Mutations in a minibinder against ribonuclease VapC

The target was ribonuclease VapC from Archaea.

Target sequence: MAKRVKPELIYMDTSAMIALASRTDKNHKKAREFFEKSIRGGIKFVVGRPVLVEFLNGVSKRVNKKTAIQLYKSYAKSRVVIIEKEREEDWEKAWEIFEKYEDQNGMDVVDCLSFAIMERLKIREAFTFDKDFEVYGFKRLPDR

Starting binder sequence: MIKLFEIEGFTISKLIEKEIRDDFTIEYYYVTTEDDNKKQFIVAFIYDKDDKLLMFLIIFDEKK

The predicted pose of the binder on its target:
């Protein structure tokens, strides 16, 4: 019984990381409440390395490099976030998705890498405010 | 208990707020970067029920 308990995994994308990081983001309160509830529930978040890179580059440009370095250390040493390294097969899948959803201009390559990683890890739920996760067929969290 | 003060590049000014829950504690601090820009943010330190650091988040208060 106890030996079969696996942590529940939810994918976390750049929009959620931004919402957590910006008090003026319209989703900040929802993001904080969901993050806290999830940690209390024993959930671990999976962040694809491409998502982390995108987020940290944004922080480096908007704030400074020292802050981005500290955030990297936080995520790298986190006990509630798992950084998933993309694989060559994720890139191949991501390009297929990118081509298939030609009409979804907002669905960028990092989104498609996230979808590929989620499929490989069999994660069906995402902590995100990006509706393209639903367009691709994943459940967006938090609800509402 | 040793709280996380090993964050380089920030000057921590004071505790803003402490949220205590059954399973974790969150402490919020104003911090100032130690570079020439001296930007101010909030850092949230998240501790488990044993006061071990789970993670920290940086929260920007951008309107100013």
């Amino acid at each position: 019984m106890a030996k079969r308990v696996k942590p529940e995994l939810i994918y976390m994308d750049t929009s959620a990381m931004i919402a957590l990081a910006s008090r003026t983001d319209k989703n900040h309160k929802k993001a904080r409440e969901f993050f806290e509830k999830s940690i209390r529930g024993g959930i671990k978040f999976v962040v694809g390395r491409p998502v982390l890179v995108e987020f940290l580059n944004g922080v480096s440009k908007r704030v400074n490099k020292k802050t981005a370095i500290q955030l990297y250390k936080s995520y790298a040493k986190s006990r509630v976030v798992i950084i998933e390294k993309e694989r060559e097969e994720d890139w191949e899948k991501a390009w297929e998705i990118f081509e298939k959803y030609e009409d979804q201009n907002g669905m960028d390559v990092v989104d498609c890498l996230s979808f590929a990683i989620m499929e490989r890890l069999k994660i069906r739920e995402a902590f995100t405010f990006d509706k393209d996760f639903e367009v691709y067929g994943f459940k967006r969290l938090p609800d509402r | 208990m040793i709280k996380l003060f090993e964050i380089e590049g920030f000057t921590i000014s004071k505790l803003i707020e402490k949220e205590i829950r059954d399973d974790f504690t969150i402490e919020y601090y104003y911090v100032t970067t130690e570079d020439d820009n001296k930007k101010q943010f909030i850092v949230a330190f998240i501790y488990d029920k044993d006061d071990k650091l789970l993670m920290f988040l940086i929260i920007f208060d951008e309107k100013k």

All structures and binding effects described here came from computation rather than measurement.

1. The first variant changed binder isoleucine 20 to threonine, at a first-strand position with no lasting target contact. Our model estimated that the mutation boosted binding, and the variant became the current lead. Thr20 made no steady contact either, but nearby binder Arg21 now packed against target Arg40, and binder Asp22 formed a salt bridge with it. A few contacts elsewhere were lost. Any benefit was presumably indirect, through the positioning of neighbouring residues.

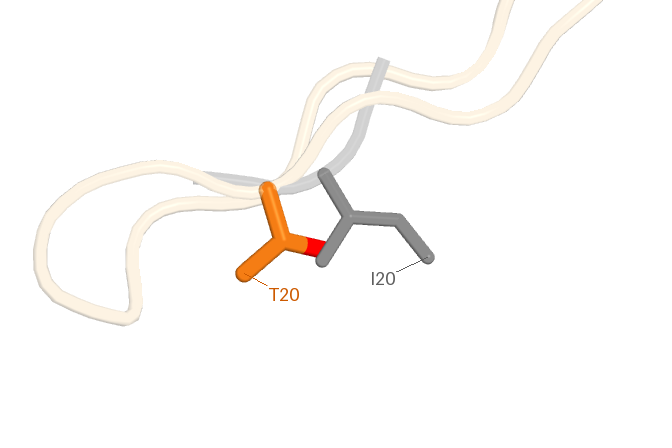
Binder isoleucine 20 to threonine, with the old side chain gray and the new one orange; target residues, blue in close-ups, are too distant to appear here. Each close-up shows one of several predicted models, with close polar atoms joined by dashes; the text counts only contacts that most of the models share.

2. Binder methionine 55, on the fourth strand, was changed to leucine. It had rested against target Phe35, Tyr75, Ser78, Val80 and Val81. For this binder, the mutation was predicted to be binding-neutral, and it was not kept. Leu55 touched target Phe35, Ser74 and Tyr75. The shorter, branched side chain no longer reached the valines, but covering the aromatic residues may have been enough.

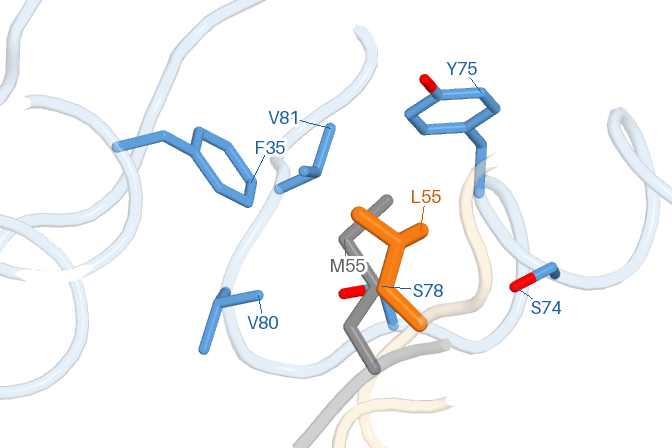
Binder methionine 55 to leucine, beside target Phe35, Ser74, Tyr75, Ser78, Val80 and Val81.

3. This variant combined binder phenylalanine 10 to methionine, arginine 21 to aspartate, phenylalanine 24 to glutamate and leucine 53 to tryptophan. Phe10 had touched target Gln70, Arg21 and Phe24 had leaned on target Arg40, and the Leu53 backbone had hydrogen-bonded to target Arg79. The variant was predicted to bind far worse than the current lead and was dropped. It could not be placed reliably on the target, so no single mutation could be blamed. Acids near target Arg40, though complementary in charge, did not rescue the combination.

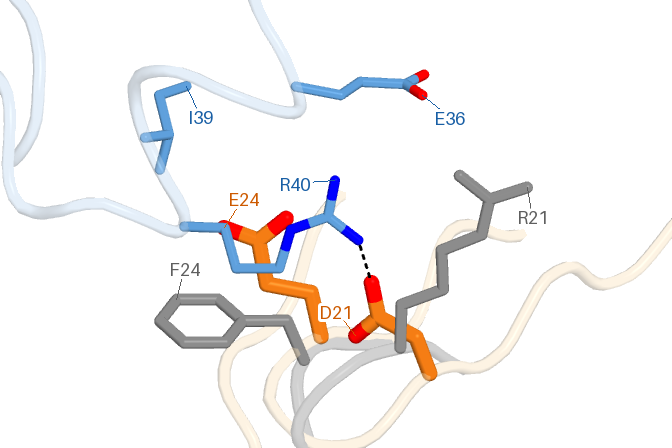
Binder phenylalanine 24 to glutamate and arginine 21 to aspartate, with target Glu36, Ile39 and Arg40.

4. Binder isoleucine 7 to glutamate, phenylalanine 24 to threonine, lysine 52 to proline and phenylalanine 60 to glutamine came together. Ile7 had touched target Gln70, Phe24 had met target Arg40, and Lys52 had grazed target Arg79. Phe60 had packed against target Ala21, Ser22 and Val63, with backbone hydrogen bonds to target Ala21 and Arg23. Relative to the current lead, the set was computed to be detrimental to binding and was discarded. The binder shifted: Glu7 had no steady contact, Thr24 added a backbone hydrogen bond to target Arg40, Pro52 stayed peripheral, and Gln60 only hydrogen-bonded to target Arg23. Losing the Phe60 contacts was a plausible cause, though this variant did not isolate it.

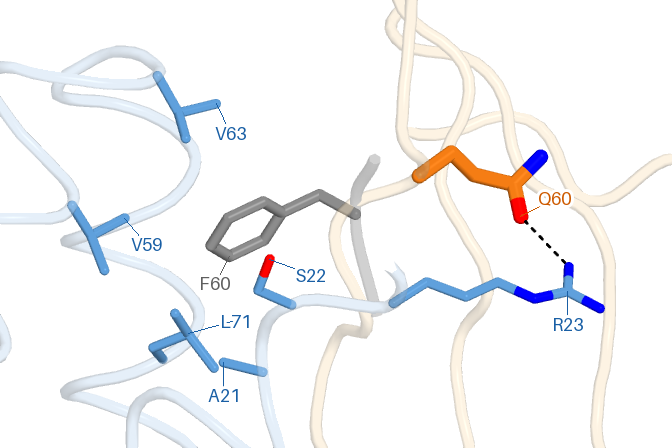
Binder phenylalanine 60 to glutamine, with target Ala21, Ser22, Arg23, Val59, Val63 and Leu71.

5. Binder lysine 52, the loop residue just brushing target Arg79, was changed to glutamate. Carrying this mutation, the modelled complex appeared as stable as that of the current lead, which stayed in place. Glu52 likewise hardly reached the arginine, probably explaining why reversing the charge brought no gain.

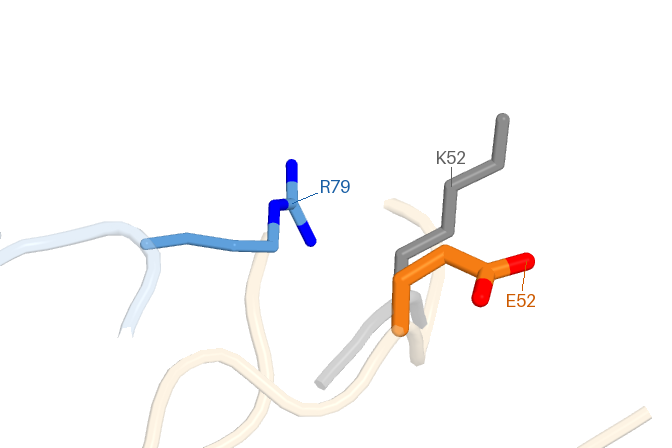
Binder lysine 52 to glutamate, near target Arg79.

6. The next variant joined binder glutamate 19 to isoleucine with methionine 55 to histidine, leucine 57 to asparagine and isoleucine 59 to glutamate. Glu19 had sat near the similarly charged target Glu36, and Met55 in the patch around target Phe35 and Tyr75. Leu57 had touched target Phe35, and Ile59 target Arg23 and His28. Our model estimated that the set boosted binding, and all four mutations entered the current lead. Ile19 had no steady contact, and Asn57 only skimmed the target. His55 retained most of the methionine's packing and hydrogen-bonded to target Ser78, while Glu59 added a hydrogen bond to target His28 and a salt bridge with target Arg32. Relieved repulsion or new polar bonds could have helped, but their shares were not separable here.

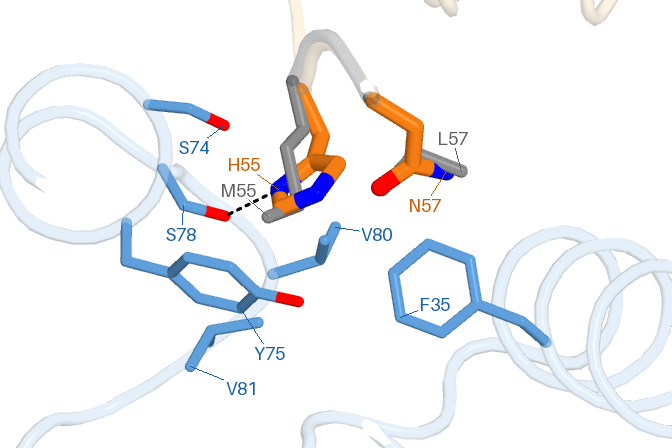
Binder methionine 55 to histidine and leucine 57 to asparagine, with target Phe35, Tyr75, Ser78 and Val80.

7. Binder isoleucine 46 to glycine, leucine 53 to phenylalanine, glutamate 59 to aspartate and glutamate 62 to leucine were tried together. Ile46 had packed against target Phe35, and the Leu53 backbone had bonded to target Arg79. Glu59 had engaged target Arg23, His28 and Arg32, and Glu62 target Ser22 and Arg62. For this binder, the combination was predicted to hinder binding severely and was rejected. No dependable bound arrangement emerged. Glycine tends to destabilize strands and leucine cannot form a salt bridge, but the cause remained unresolved.

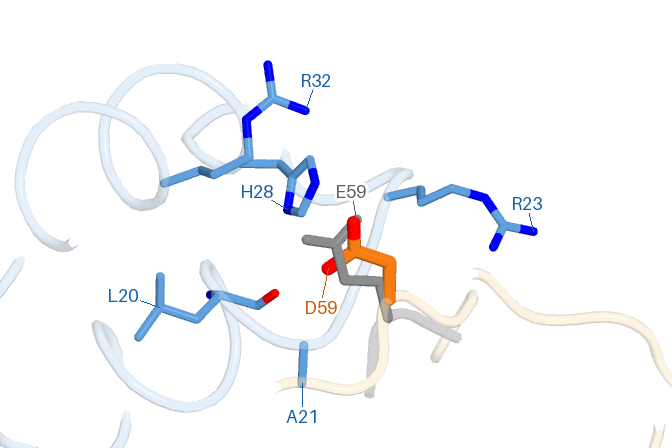
Binder glutamate 59 to aspartate, with target Leu20, Ala21, Arg23, His28 and Arg32.

8. Binder isoleucine 42, which lay against target Arg23 from the third strand, was changed to leucine. The variant was expected to bind worse than the current lead, so isoleucine stayed. Leu42 left target Arg23 and only grazed target Arg32. Binder Ile7 and Glu8 also lost target Gln70, and binder Asp48 lost its salt bridge with target Arg79. Since the two side chains are isomers, their branching probably affected how the sheet sat.

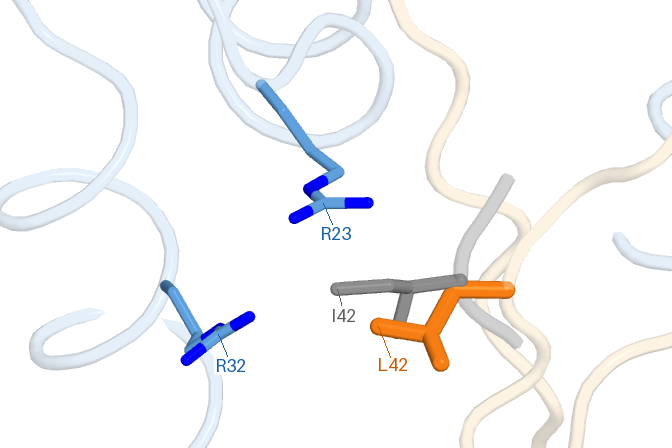
Binder isoleucine 42 to leucine, with target Arg23 and Arg32.

9. Binder glutamate 62 was changed to glutamine. This loop residue had hydrogen-bonded to target Ser22 and formed a salt bridge with target Arg62. Relative to the current lead, the mutation was predicted to be detrimental to binding and was left out. Gln62 lay against that arginine and bonded to its backbone, but lost both original interactions. With size nearly unchanged, the negative charge seemed to be what mattered.

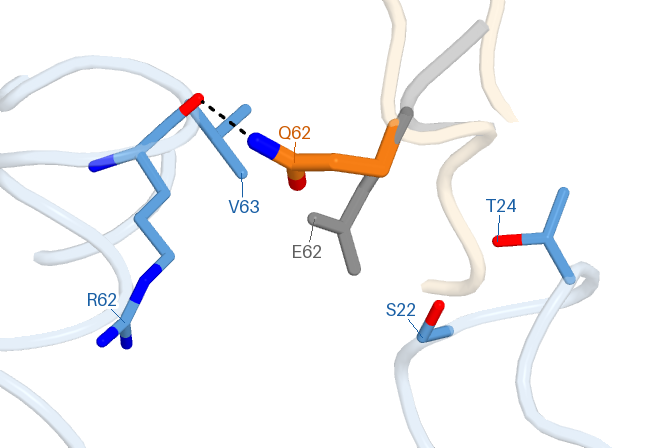
Binder glutamate 62 to glutamine, with target Ser22, Thr24, Arg62 and Val63.

10. Binder isoleucine 16, a first-strand residue without persistent target contact, was changed to leucine. With this mutation, the computed complex appeared less stable than that of the current lead, and the variant was set aside. Leu16 also stayed clear of the target, while binder Phe10 lost its packing with target Gln70 and binder Leu53 its backbone bond to target Arg79. Local contacts did not explain the result.

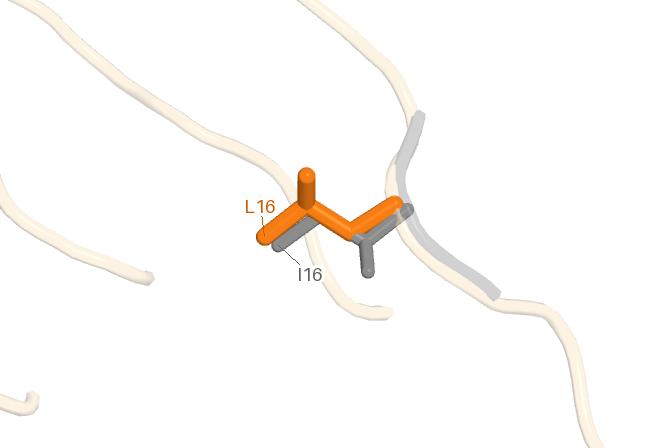
Binder isoleucine 16 to leucine, with no target residue near enough to show.

11. Binder histidine 55 was changed to phenylalanine. It had nestled against target Phe35, Tyr75, Ser78 and Val80 and hydrogen-bonded to the serine. Our model estimated that the mutation diminished binding, so histidine remained. Phe55 occupied much the same patch without that hydrogen bond, and binder Glu59 lost its bond to target His28. The site may have favored histidine's smaller, polar ring over added hydrophobic bulk.

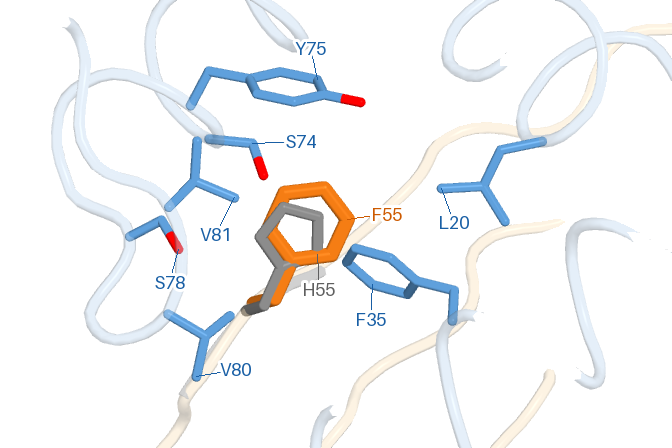
Binder histidine 55 to phenylalanine, with target Phe35, Tyr75, Ser78, Val80 and Val81.

12. Binder isoleucine 58, on the fourth strand against target Gln70 and Leu71, was changed to alanine. For this binder, the mutation was predicted to hinder binding greatly and was not adopted. Ala58 reached only target Leu71, while binder Phe41 lost target Val63 and binder Phe60 lost target Ser22. A methyl group probably left too much empty space against the target helix, loosening the surrounding packing.

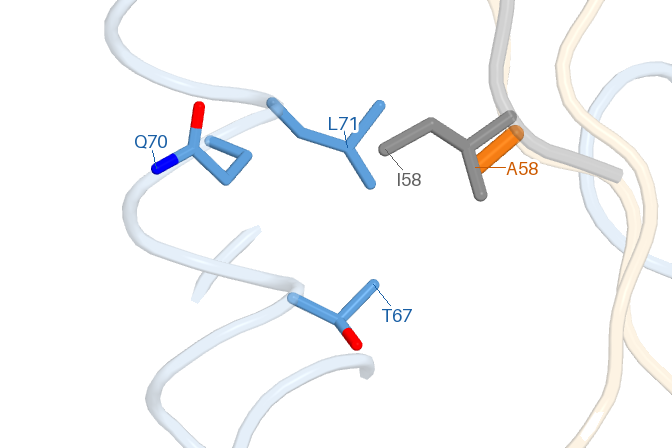
Binder isoleucine 58 to alanine, with target Thr67, Gln70 and Leu71.

13. Binder phenylalanine 24, which met target Ile39 and Arg40 from the second strand, was changed to aspartate. The variant was computed to bind far worse than the current lead and was dropped. Asp24 scarcely reached target Arg40 and formed no salt bridge, and binder Ile7 and Glu8 lost their contacts around target Gln70 and Lys73. The position apparently needed nonpolar packing more than an opposite charge.

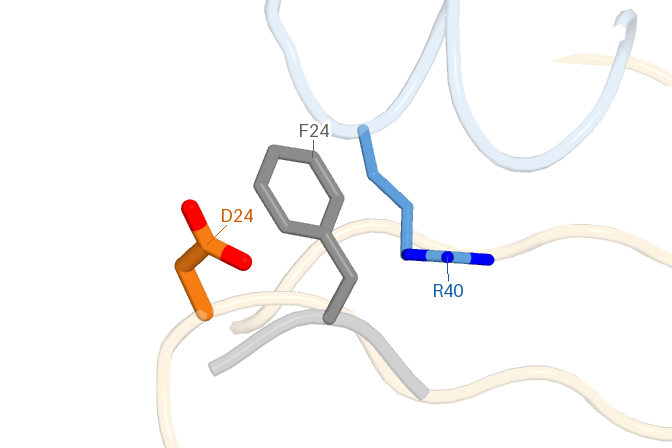
Binder phenylalanine 24 to aspartate near target Arg40, with the old binder superimposed on the new pose.

14. Binder phenylalanine 60 was changed to asparagine. It had covered target Ala21, Ser22, Val59 and Val63, its backbone pairing with those of target Ala21 and Arg23. Against the current lead, the mutation was predicted to be detrimental to binding and was not carried forward. Asn60 preserved the backbone pairing and added a hydrogen bond to target Ala21, but packed only against target Val63. The added bond seemingly could not replace the ring's hydrophobic contact.

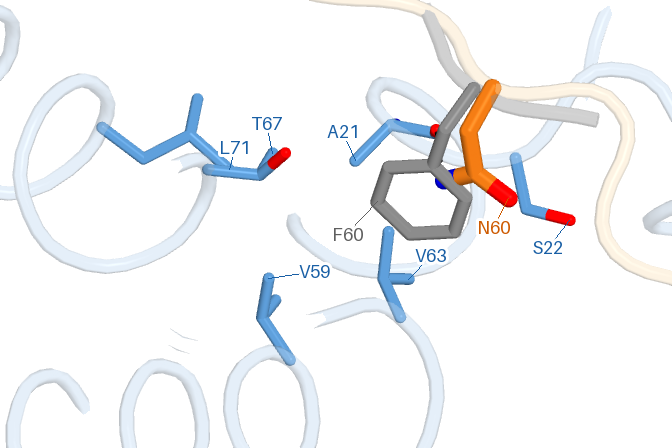
Binder phenylalanine 60 to asparagine, with target Ala21, Ser22, Val59 and Val63.

15. Binder glutamate 59 was returned to isoleucine. Besides packing against target Arg23 and His28, it had hydrogen-bonded to the histidine and formed a salt bridge with target Arg32. Carrying the reversion, the modelled complex appeared as stable as that of the current lead, so glutamate was retained. Ile59 kept only the packing. This suggested that the polar bonds added little net benefit, and that the gain in variant 6 came from among its other mutations.

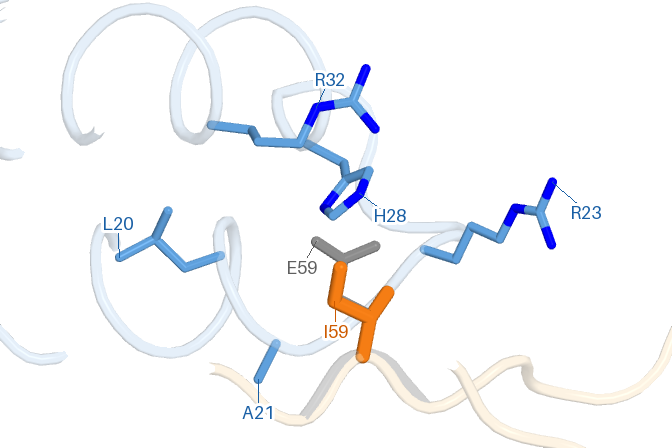
Binder glutamate 59 to isoleucine, with target Arg23, His28 and Arg32.

16. Binder phenylalanine 24, resting on target Ile39 and Arg40, was changed to isoleucine. Our model estimated that the mutation boosted binding, and the variant became the current lead. Ile24 gave up target Ile39 but still packed against target Arg40, which now hydrogen-bonded to the backbones of binder Ile19, Arg21 and Ile24 and touched binder Ile26. Its salt bridge with binder Asp22 disappeared. The smaller hydrophobic side chain may have let the arginine settle against the binder's backbone.

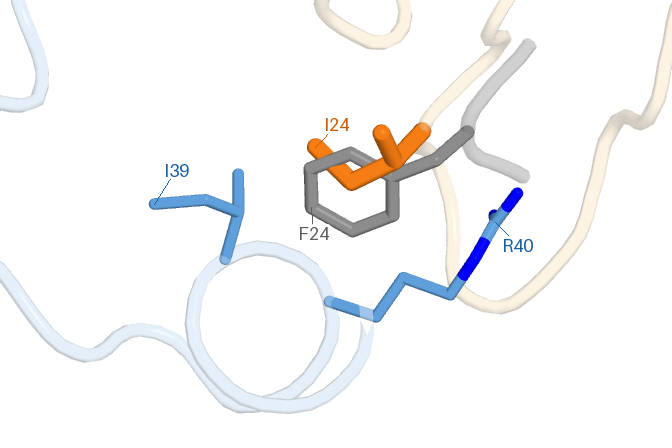
Binder phenylalanine 24 to isoleucine, with target Ile39 and Arg40.

17. Binder arginine 21 was changed to lysine. It had packed against target Arg40 and bonded to it through the backbone, despite their like charges. For this binder, the mutation was predicted to be binding-neutral, and the current lead stood. Lys21 kept both contacts without the close approach of charges, while binder Leu53 lost its backbone bond to target Arg79. The repulsion may have been minor, or its relief offset by that loss.

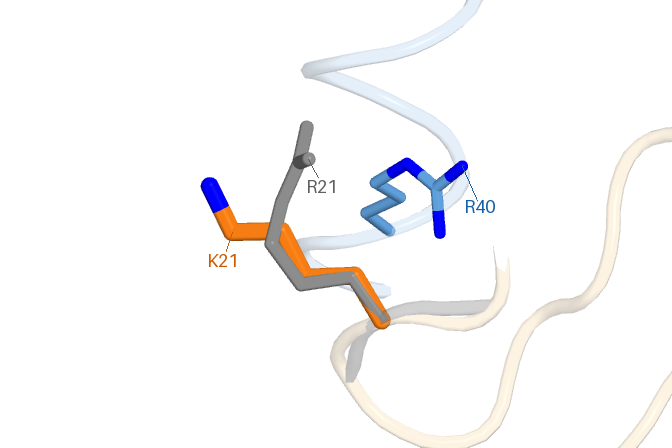
Binder arginine 21 to lysine, with target Arg40.

The best design overall was variant 16, predicted to bind far better than the start and modelled with a confident interface. It carried isoleucine 20 to threonine, glutamate 19 to isoleucine, methionine 55 to histidine, leucine 57 to asparagine, isoleucine 59 to glutamate and phenylalanine 24 to isoleucine.

Final binder sequence: MIKLFEIEGFTISKLIEKITRDDITIEYYYVTTEDDNKKQFIVAFIYDKDDKLLHFNIEFDEKK

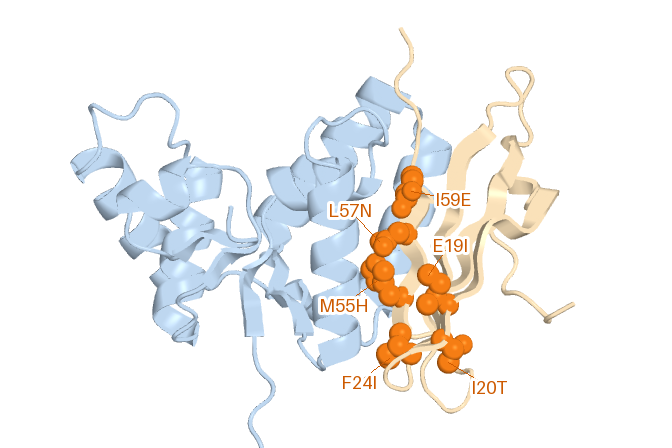
The whole final complex, with the target pale blue, the binder pale orange and side chains that differ from the start shown as orange spheres.

The predictions favored an interface carried by the binder's fourth strand and adjoining loops, with backbone hydrogen bonds to target Ala21, Arg23, Ser74 and Arg79. Along that stretch they preferred hydrophobic bulk at binder Ile58 and Phe60, histidine over phenylalanine at binder position 55, and a negative charge at binder position 62 facing target Arg62. Elsewhere they favored a medium-sized hydrophobic residue at binder position 24, apparently leaving the backbone accessible to target Arg40. Binder positions 21, 52 and 59 tolerated the single mutations tried.

The predictions argued against trimming binder Ile58, making binder Phe60 polar, neutralizing binder Glu62, or treating leucine as interchangeable with binder Ile16 or Ile42. Charge matching alone was a poor guide: acids near target arginines brought no predicted gain at binder positions 52 and 59, and aspartate at binder position 24 brought a large predicted loss.